# A helical minibinder against a SnoaL-like protein

The target is a bacterial SnoaL-like domain-containing protein: MTLHLPEPVTAYFQADKADSETVARCFTDDAVVKDEGHAYHGRVAIKKWKEETSAKYVYTCEPLKCESQDGKVVVTCRLDGNFPGSPADLRFFFELTGEQIASLEIIP

The starting binder is a helical miniprotein of 77 residues: SLEIERIAKVWFNLYKAVKDDPKLREELLKNFEKMIERQKKKSKEFAERLEKAIKQIVKLVDSGGSSREDLEKLLNQ

Predicted complex (target, then binder):
């Protein structure tokens, strides 16, 4: 079964398999990421966010479904790794601007 | 693959940080074994490649390897 994602969202998940710099480039200059109750503004902070979260756990990330909600692209992803509570399904709320991501919020 | 390389680099650093604490070492290894079992249900090939890489990293670190260069030689085989 093939899941269809908007191209900027596909690029994000591919970048996540590679490194934090590539992830940061998926975002607009003033984008915001909200994760675990914290907000990260701009590409420098977003790169650091990805560096920190990637360094803490080993995991795979699998998009399971994609839907539209209030003008956002919402992707349910299964994260499977060595963290407590794994595997876990998280919802990724993407706001897109052109071919880049203007905001991303990750919640259960 | 890039995903296995990313995971292996993180594992290398995590294992080095905990290998001298028996409780943390055991927890890290147990949780990895559970992850591998789940991954085998999705892709046997991916799970076997990941498990092989991680086991080789454990041997490298246990034998005194600590440099990123040692890790890169291992992953490029």
């Amino acid at each position: 079964m093939t899941l269809h994602l908007p191209e900027p969202v596909t690029a994000y998940f591919q970048a996540d398999k590679a490194d934090s710099e590539t992830v940061a480039r998926c975002f607009t200059d003033d984008a915001v990421v909200k994760d675990e109750g914290h907000a990260y503004h701009g590409r420098v902070a977003i790169k650091k966010w990805k560096e920190e979260t990637s360094a803490k756990y080993v995991y795979t990330c699998e998009p399971l479904k994609c839907e539209s909600q209030d003008g956002k692209v919402v992707v349910t992803c299964r994260l499977d790794g060595n963290f407590p509570g794994s595997p876990a399904d998280l919802r990724f709320f993407f706001e897109l601007t052109g071919e880049q991501i203007a905001s991303l919020e990750i919640i259960p | 693959s890039l995903e296995i390389e990313r995971i292996a680099k993180v594992w290398f650093n995590l294992y080095k940080a905990v290998k001298d604490d028996p409780k943390l070492r055991e927890e890290l290894l147990k949780n990895f074994e559970k992850m591998i079992e789940r991954q085998k249900k999705k892709s046997k090939e991916f799970a076997e490649r990941l498990e092989k890489a991680i086991k080789q990293i454990v041997k490298l670190v246990d034998s005194g390897g600590s440099s990123r260069e040692d890790l890169e030689k291992l992953l490029n085989q």

The target site includes strand residues Y59, T60, E62, D80 and G81, and loop residues Y57, V58, N82, S86 and P87. Helices contribute D16, K17 and A18, along with S54, A55 and K56.

All structures and outcomes here come from computational prediction, not from an assay. Each variant is built on the best design so far, the incumbent, and compared with it. The first incumbent is the starting binder, which the calculation cannot place reliably on the target.

## 1. R6->L

R6->L, in the binder's first helix, is disfavored by the calculation. A long, positively charged side chain becomes a shorter hydrophobic one. Neither version has a dependable position on the target, so contacts cannot explain the difference. The starting binder remains the incumbent.

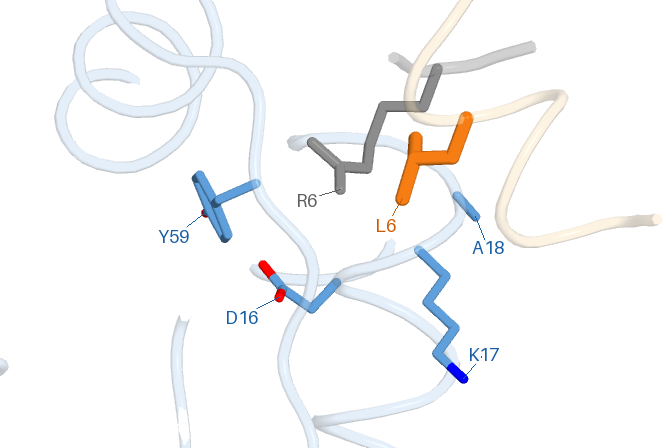
R6->L is shown with the old side chain in gray, the new one in orange, and target D16, K17, A18 and Y59 in blue. In every panel, a dashed line is a polar contact in that particular model; the text follows the consensus of the predictions, so the two can differ.

## 2. E3->Y and N31->Y

The calculation disfavors the pairing of E3->Y in helix 1 with N31->Y in helix 2. Two polar side chains give way to large aromatic ones, and the binder's placement stays uncertain. There are no trustworthy contacts to interpret, and neither tyrosine is kept.

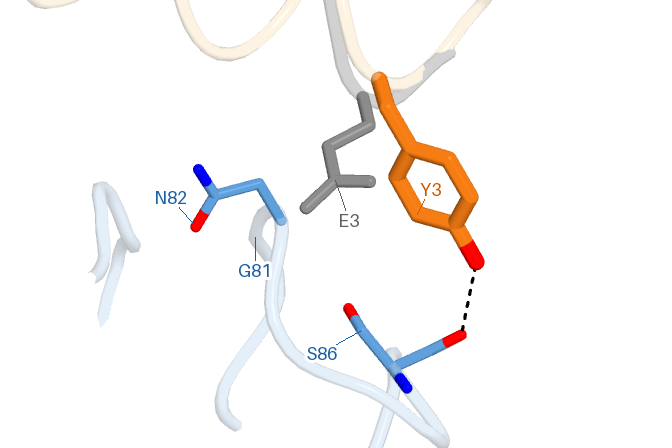
E3->Y appears with target G81, N82 and S86, with the old binder laid onto the new pose.

## 3. Q39->M and K42->I

Q39->M and K42->I, about a turn apart on helix 2, are together disfavored. They make a polar patch of the binder hydrophobic, but still no reliable complex emerges, which leaves the cause open. The incumbent keeps Q39 and K42.

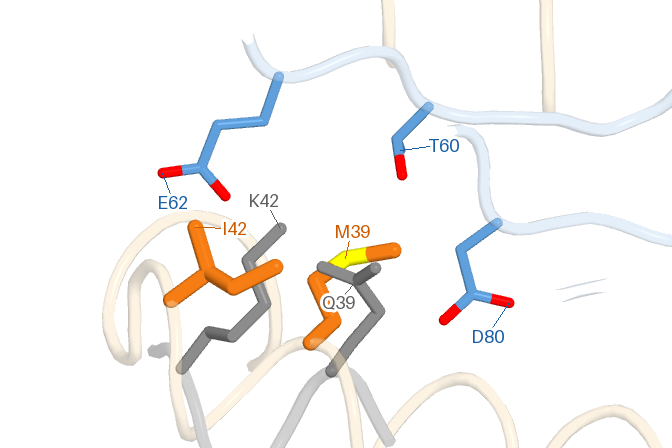
Q39->M and K42->I are drawn with target T60, E62 and D80.

## 4. L28->F and Q56->K

The variant carrying L28->F in helix 2 and Q56->K in helix 3 is favored by the calculation and becomes the incumbent. The binder now takes up a well-defined position, although its F28 only grazes target N82 and its K56 makes no consistent contact with the target. So little direct contact does not explain the gain. An effect on how the binder's helices sit together is possible, and either mutation could be responsible.

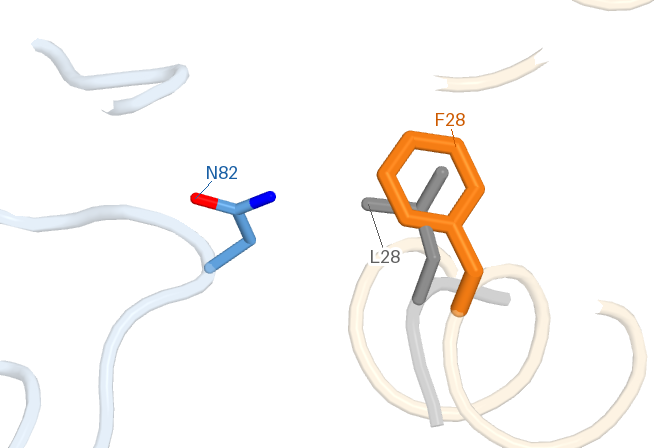
L28->F is shown alongside target N82.

## 5. W11->M and Q39->Y

Combining W11->M in helix 1 with Q39->Y in helix 2 gives a disfavored variant. In the incumbent, W11 rests against target V58, while Q39 hydrogen-bonds to target T60 and D80. The variant has no reliable placement. Methionine may offer the valine too little surface, or tyrosine may be too bulky for the glutamine's polar niche. Both mutations are dropped.

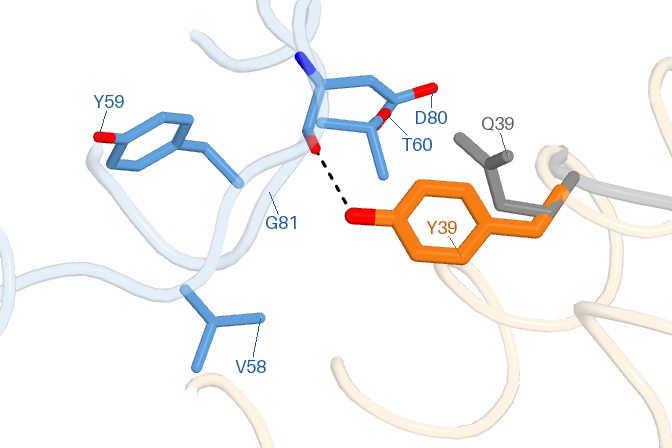
Q39->Y is drawn with target V58, Y59, T60, D80 and G81.

## 6. L14->I and K42->R

L14->I in helix 1 and K42->R in helix 2 are disfavored as a pair, and the incumbent stands. Binder L14 lightly brushes target A55, K56, V58 and N82, and binder K42 forms a salt bridge with target E62. The mutations preserve hydrophobicity and charge, yet the pose becomes uncertain. Shape may be the issue: isoleucine branches closer to the backbone than leucine, and arginine has a broader tip than lysine.

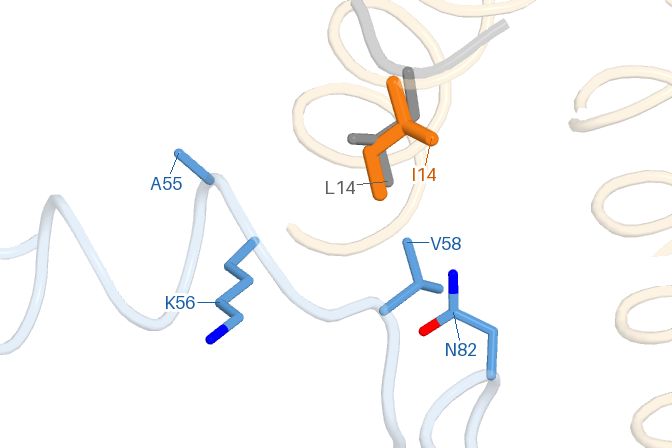
L14->I appears with target A55, K56, V58 and N82.

## 7. W11->F

The calculation favors W11->F in helix 1, and the mutation is carried forward. Phenylalanine lies against target V58, as tryptophan does, but the surrounding contacts shift. Binder I7 now meets target V58, binder L14 meets target Y57, and binder N31 meets target N82, while binder M35 leaves V58. The smaller ring plausibly lets helix 1 settle more closely against the target loop while still covering the valine.

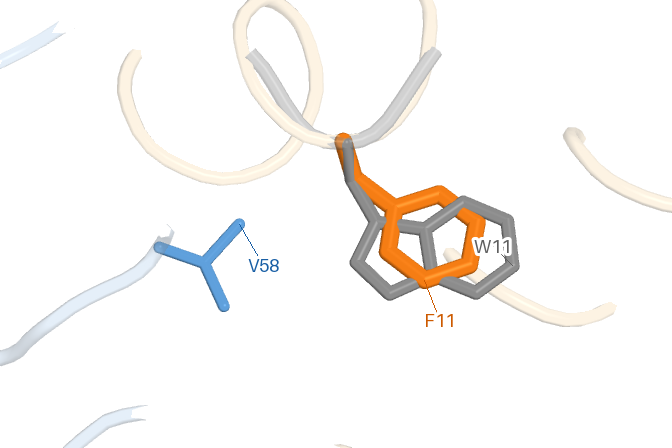
W11->F is shown with target V58.

## 8. R38->K and Q39->I

R38->K and Q39->I, neighbors on helix 2, are strongly disfavored and are not kept. The incumbent's R38 lies across target D80, S86 and P87, forms a salt bridge with D80, and hydrogen-bonds to S86 and the G81 backbone. Its Q39 adds hydrogen bonds to target T60 and D80.

With both replaced, the binder cannot be placed with confidence. A likely reading is that this polar network breaks down, since lysine lacks arginine's flat array of hydrogen-bond donors and the isoleucine side chain has no donor at all.

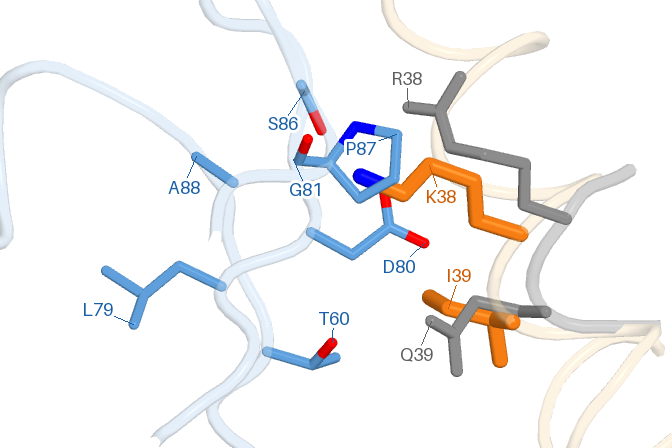
R38->K and Q39->I are drawn with target T60, D80, G81, S86 and P87, with the variant laid onto the incumbent's pose.

## 9. R6->V

On its own, R6->V in helix 1 is disfavored by a wide margin. Binder R6 hydrogen-bonds to the backbone of target D16 and Y59 and lies against target K17 and Y59. With valine, no dependable pose remains. The short, nonpolar side chain cannot supply those bonds, which suggests that arginine helps anchor this end of the helix. R6 stays.

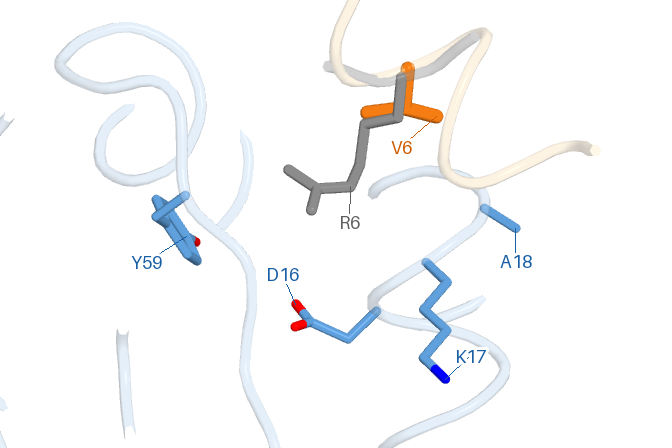
R6->V appears with target D16, K17, A18 and Y59.

## 10. V10->F

The calculation strongly disfavors V10->F, in helix 1. The incumbent's V10 nestles against target A55 and V58, whereas the phenylalanine variant has no clear position on the target. Both side chains are hydrophobic, so the likely problem is fit: a ring may hold the helix away from a surface that suits valine. The incumbent is unchanged.

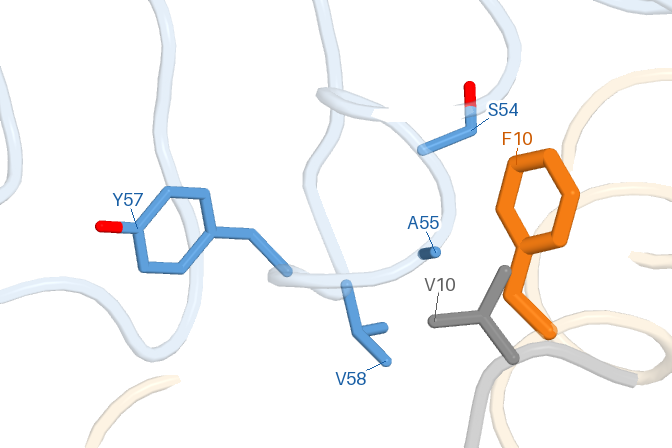
V10->F is shown with target S54, A55, Y57 and V58.

## 11. V10->I and F32->Y

V10->I in helix 1, together with F32->Y in helix 2, is heavily disfavored. Both original residues touch target V58, and V10 also touches target A55. The variant adds only a methylene group and a hydroxyl, yet loses its defined pose. The space around V58 may tolerate little extra bulk or polarity, though the two effects cannot be separated here. Neither mutation is retained.

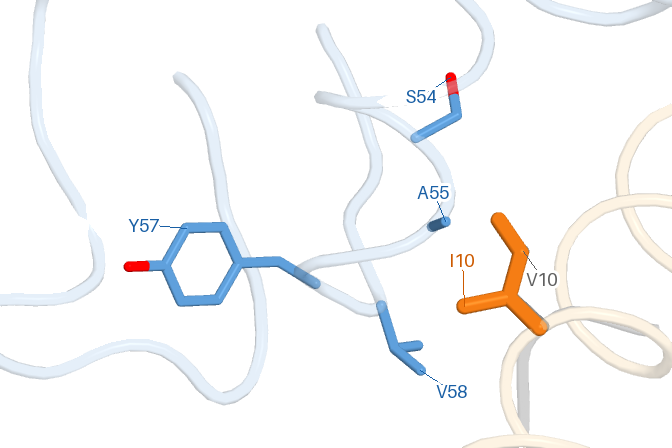
V10->I is drawn with target S54, A55, Y57 and V58.

## 12. L2->K and I54->A

With L2->K in helix 1 and I54->A in helix 3, the variant is strongly favored and takes over as the incumbent. Binder L2 only skims target K17 and A18, while K2 sits against A18. Binder position 54 has no persistent target contact as either isoleucine or alanine.

This modest contact change does not readily account for so large a gain. Lysine may suit an exposed helix end, and alanine may adjust the binder's own fold, but neither is tested alone.

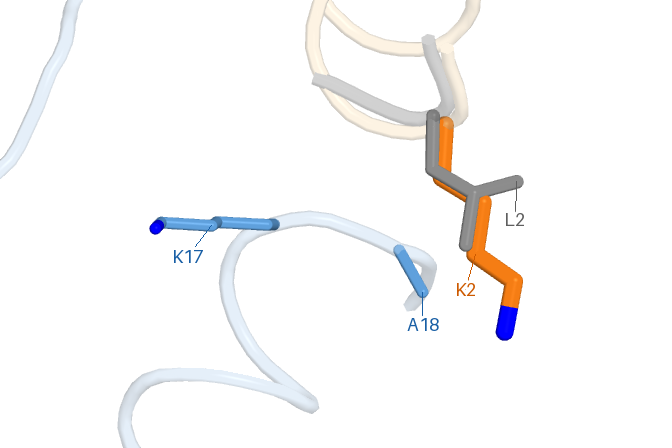
L2->K appears with target K17 and A18.

## 13. I7->L and V10->Q

Two helix 1 mutations, I7->L and V10->Q, are strongly disfavored in combination. L7 keeps the isoleucine's contact with target V58 and also reaches target Y59. Q10 gives up the valine's contacts with target A55 and V58, instead touching target S54 and hydrogen-bonding to its backbone. Elsewhere, binder M35 gains contact with V58, and binder R6 no longer rests against Y59. The new hydrogen bond apparently does not make up for the disturbed packing, and the incumbent holds.

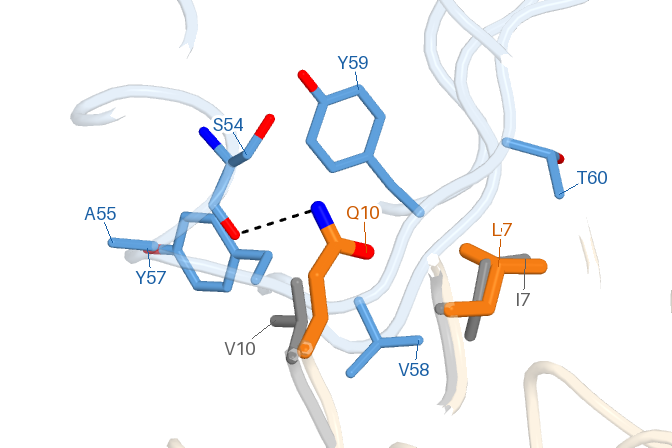
V10->Q and I7->L are shown with target S54, A55, Y57, V58, Y59 and T60.

## 14. R6->I and N31->S

The calculation heavily disfavors R6->I in helix 1 paired with N31->S in helix 2. I6 touches target K17 and A18 but lacks the arginine's hydrogen bonds to the backbone of target D16 and Y59. S31 preserves the contact with target N82, and binder M35 picks up target V58. Losing the arginine's bonds is a plausible cause, consistent with R6->V, although serine may contribute. Both mutations are discarded.

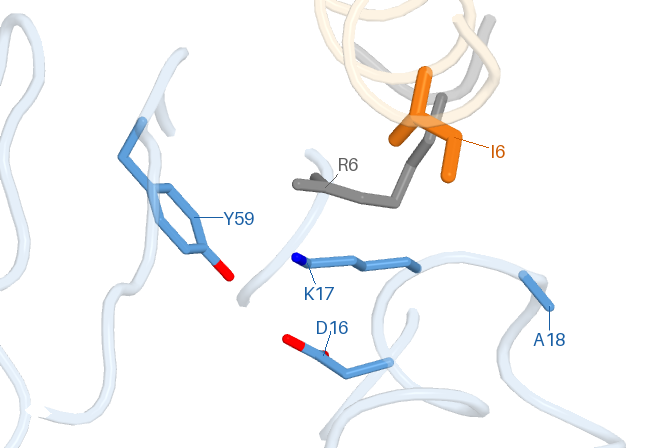
R6->I is drawn with target D16, K17, A18 and Y59.

## 15. K2->F and R38->Y

K2->F in helix 1 and R38->Y in helix 2 give a sharply disfavored variant, so the incumbent stays. F2 makes only glancing contact with target K17 and A18, where K2 sits against A18. Y38 hydrogen-bonds to target R78 and lies against R78, D80 and P87, and binder M35 gains target V58. However, the arginine's salt bridge to target D80 and its hydrogen bonds to G81 and S86 are gone. A neutral ring seems a poor substitute beside the aspartate, though position 2 may share the blame.

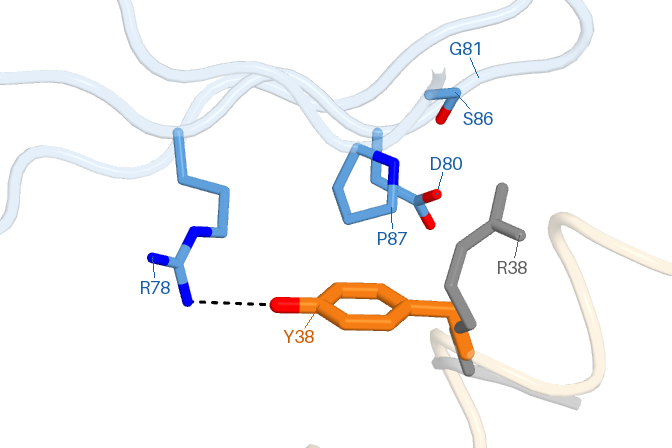
R38->Y appears with target R78, D80, G81, S86 and P87.

## 16. R6->M and R38->M

R6->M in helix 1 and R38->M in helix 2 are together strongly disfavored. In the incumbent, R6 bonds to the target backbone at D16 and Y59, and R38 bonds to target D80, G81 and S86. The variant cannot be positioned reliably. Methionine is long and flexible but uncharged, which suggests that reach alone is not enough for at least one of these positions. Both arginines remain.

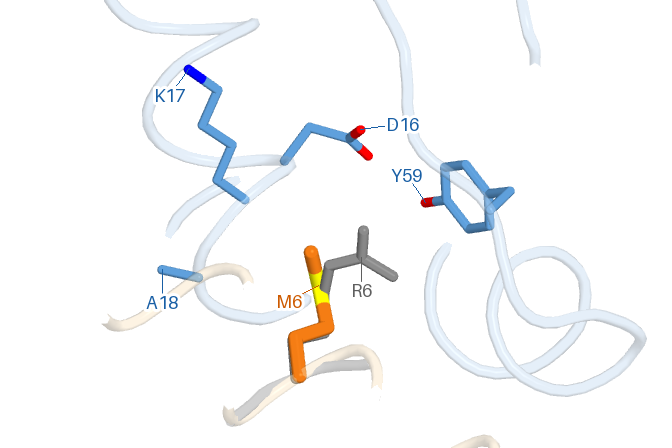
R6->M is shown with target D16, K17, A18 and Y59, with the variant laid onto the incumbent's pose.

## 17. L14->Y and M35->F

The calculation disfavors L14->Y in helix 1 combined with M35->F in helix 2. L14 lies against target K56 and Y57, but Y14 finds no lasting partner. M35 covers target Y59, D80 and G81, while F35 trades Y59 for V58 and T60.

Binder R6 swaps its packing against target K17 for a hydrogen bond to that residue's backbone, and binder V10 gains target Y57. Binder F11 and F32 both lose V58. The added rings may displace the hydrophobic cluster around that valine, and neither is carried forward.

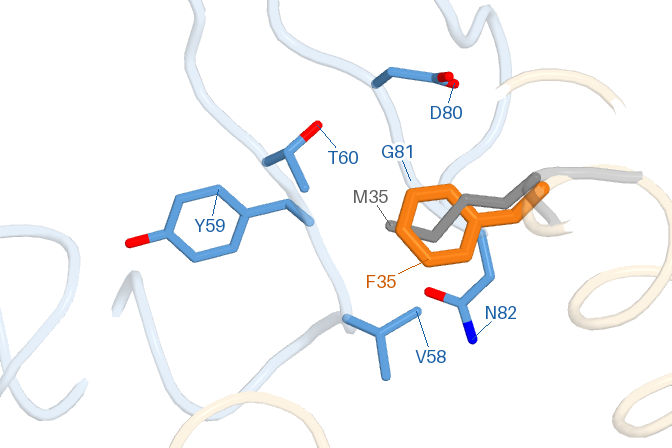
M35->F is drawn with target V58, Y59, T60, D80, G81 and N82.

## 18. F46->M

F46->M, in helix 3, is disfavored by the calculation. F46 presses against target T60, which methionine scarcely reaches, and binder F11 also loses its contact with target V58. The rigid ring may both cover the threonine and help hold the helices in position. The incumbent keeps F46.

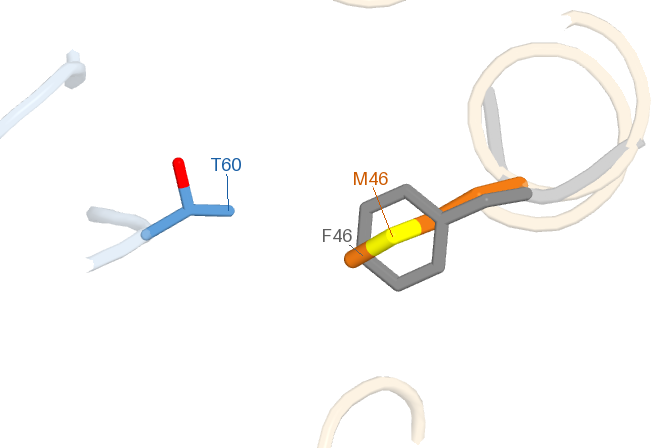
F46->M appears with target T60.

## The final incumbent

The best design in the series is variant 12: SKEIERIAKVFFNLYKAVKDDPKLREEFLKNFEKMIERQKKKSKEFAERLEKAAKKIVKLVDSGGSSREDLEKLLNQ

It carries L2->K, W11->F, L28->F, I54->A and Q56->K. The calculation strongly favors it over the starting binder and predicts its interface with confidence.

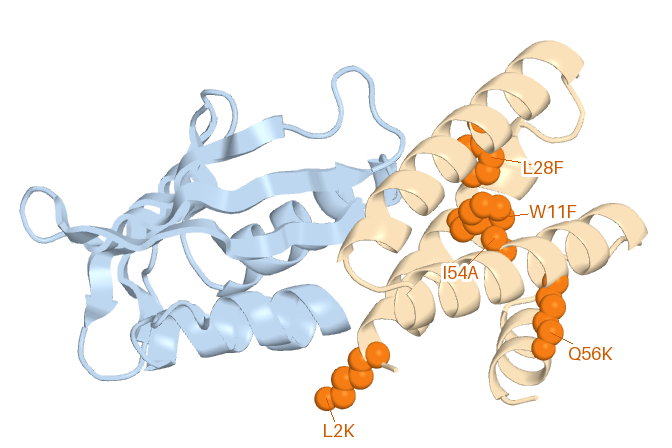
The whole final complex is shown with the target in pale blue, the binder in pale orange, and the side chains that differ from the start as orange spheres.

## What this target wants from a binder

The predictions favor a closely fitted hydrophobic cluster around target V58, made of binder I7, V10, F11 and F32. Single mutations show a preference for phenylalanine over tryptophan at position 11, and for valine over phenylalanine at position 10. Flanking the cluster, binder L14 meets target K56 and Y57, and binder M35 covers target Y59, D80 and G81. At binder position 46, phenylalanine suits target T60 better than methionine does.

The favored polar anchors are two binder arginines. R6 bonds to the target backbone at D16 and Y59, while R38 pairs with target D80 and bonds to G81 and S86. Every variant that replaces either is disfavored, although R38 is never changed alone. Binder Q39 supplies an amide for target T60 and D80, and binder K42 supplies a positive charge for target E62. The evidence for these two also comes from paired mutations.

At the edges, binder K2, E3 and N31 present polar side chains to target A18, K17 and N82, respectively. Binder F28, A54 and K56 arrive in favored pairs but make little or no target contact, so their individual roles are unresolved.

The predictions argue against adding bulk or polarity around target V58, and against exchanging the binder's hydrogen-bonding side chains for hydrophobic ones. They favor nonpolar residues that fit without crowding, bordered by charged and polar residues that reach the target's backbone and acidic side chains.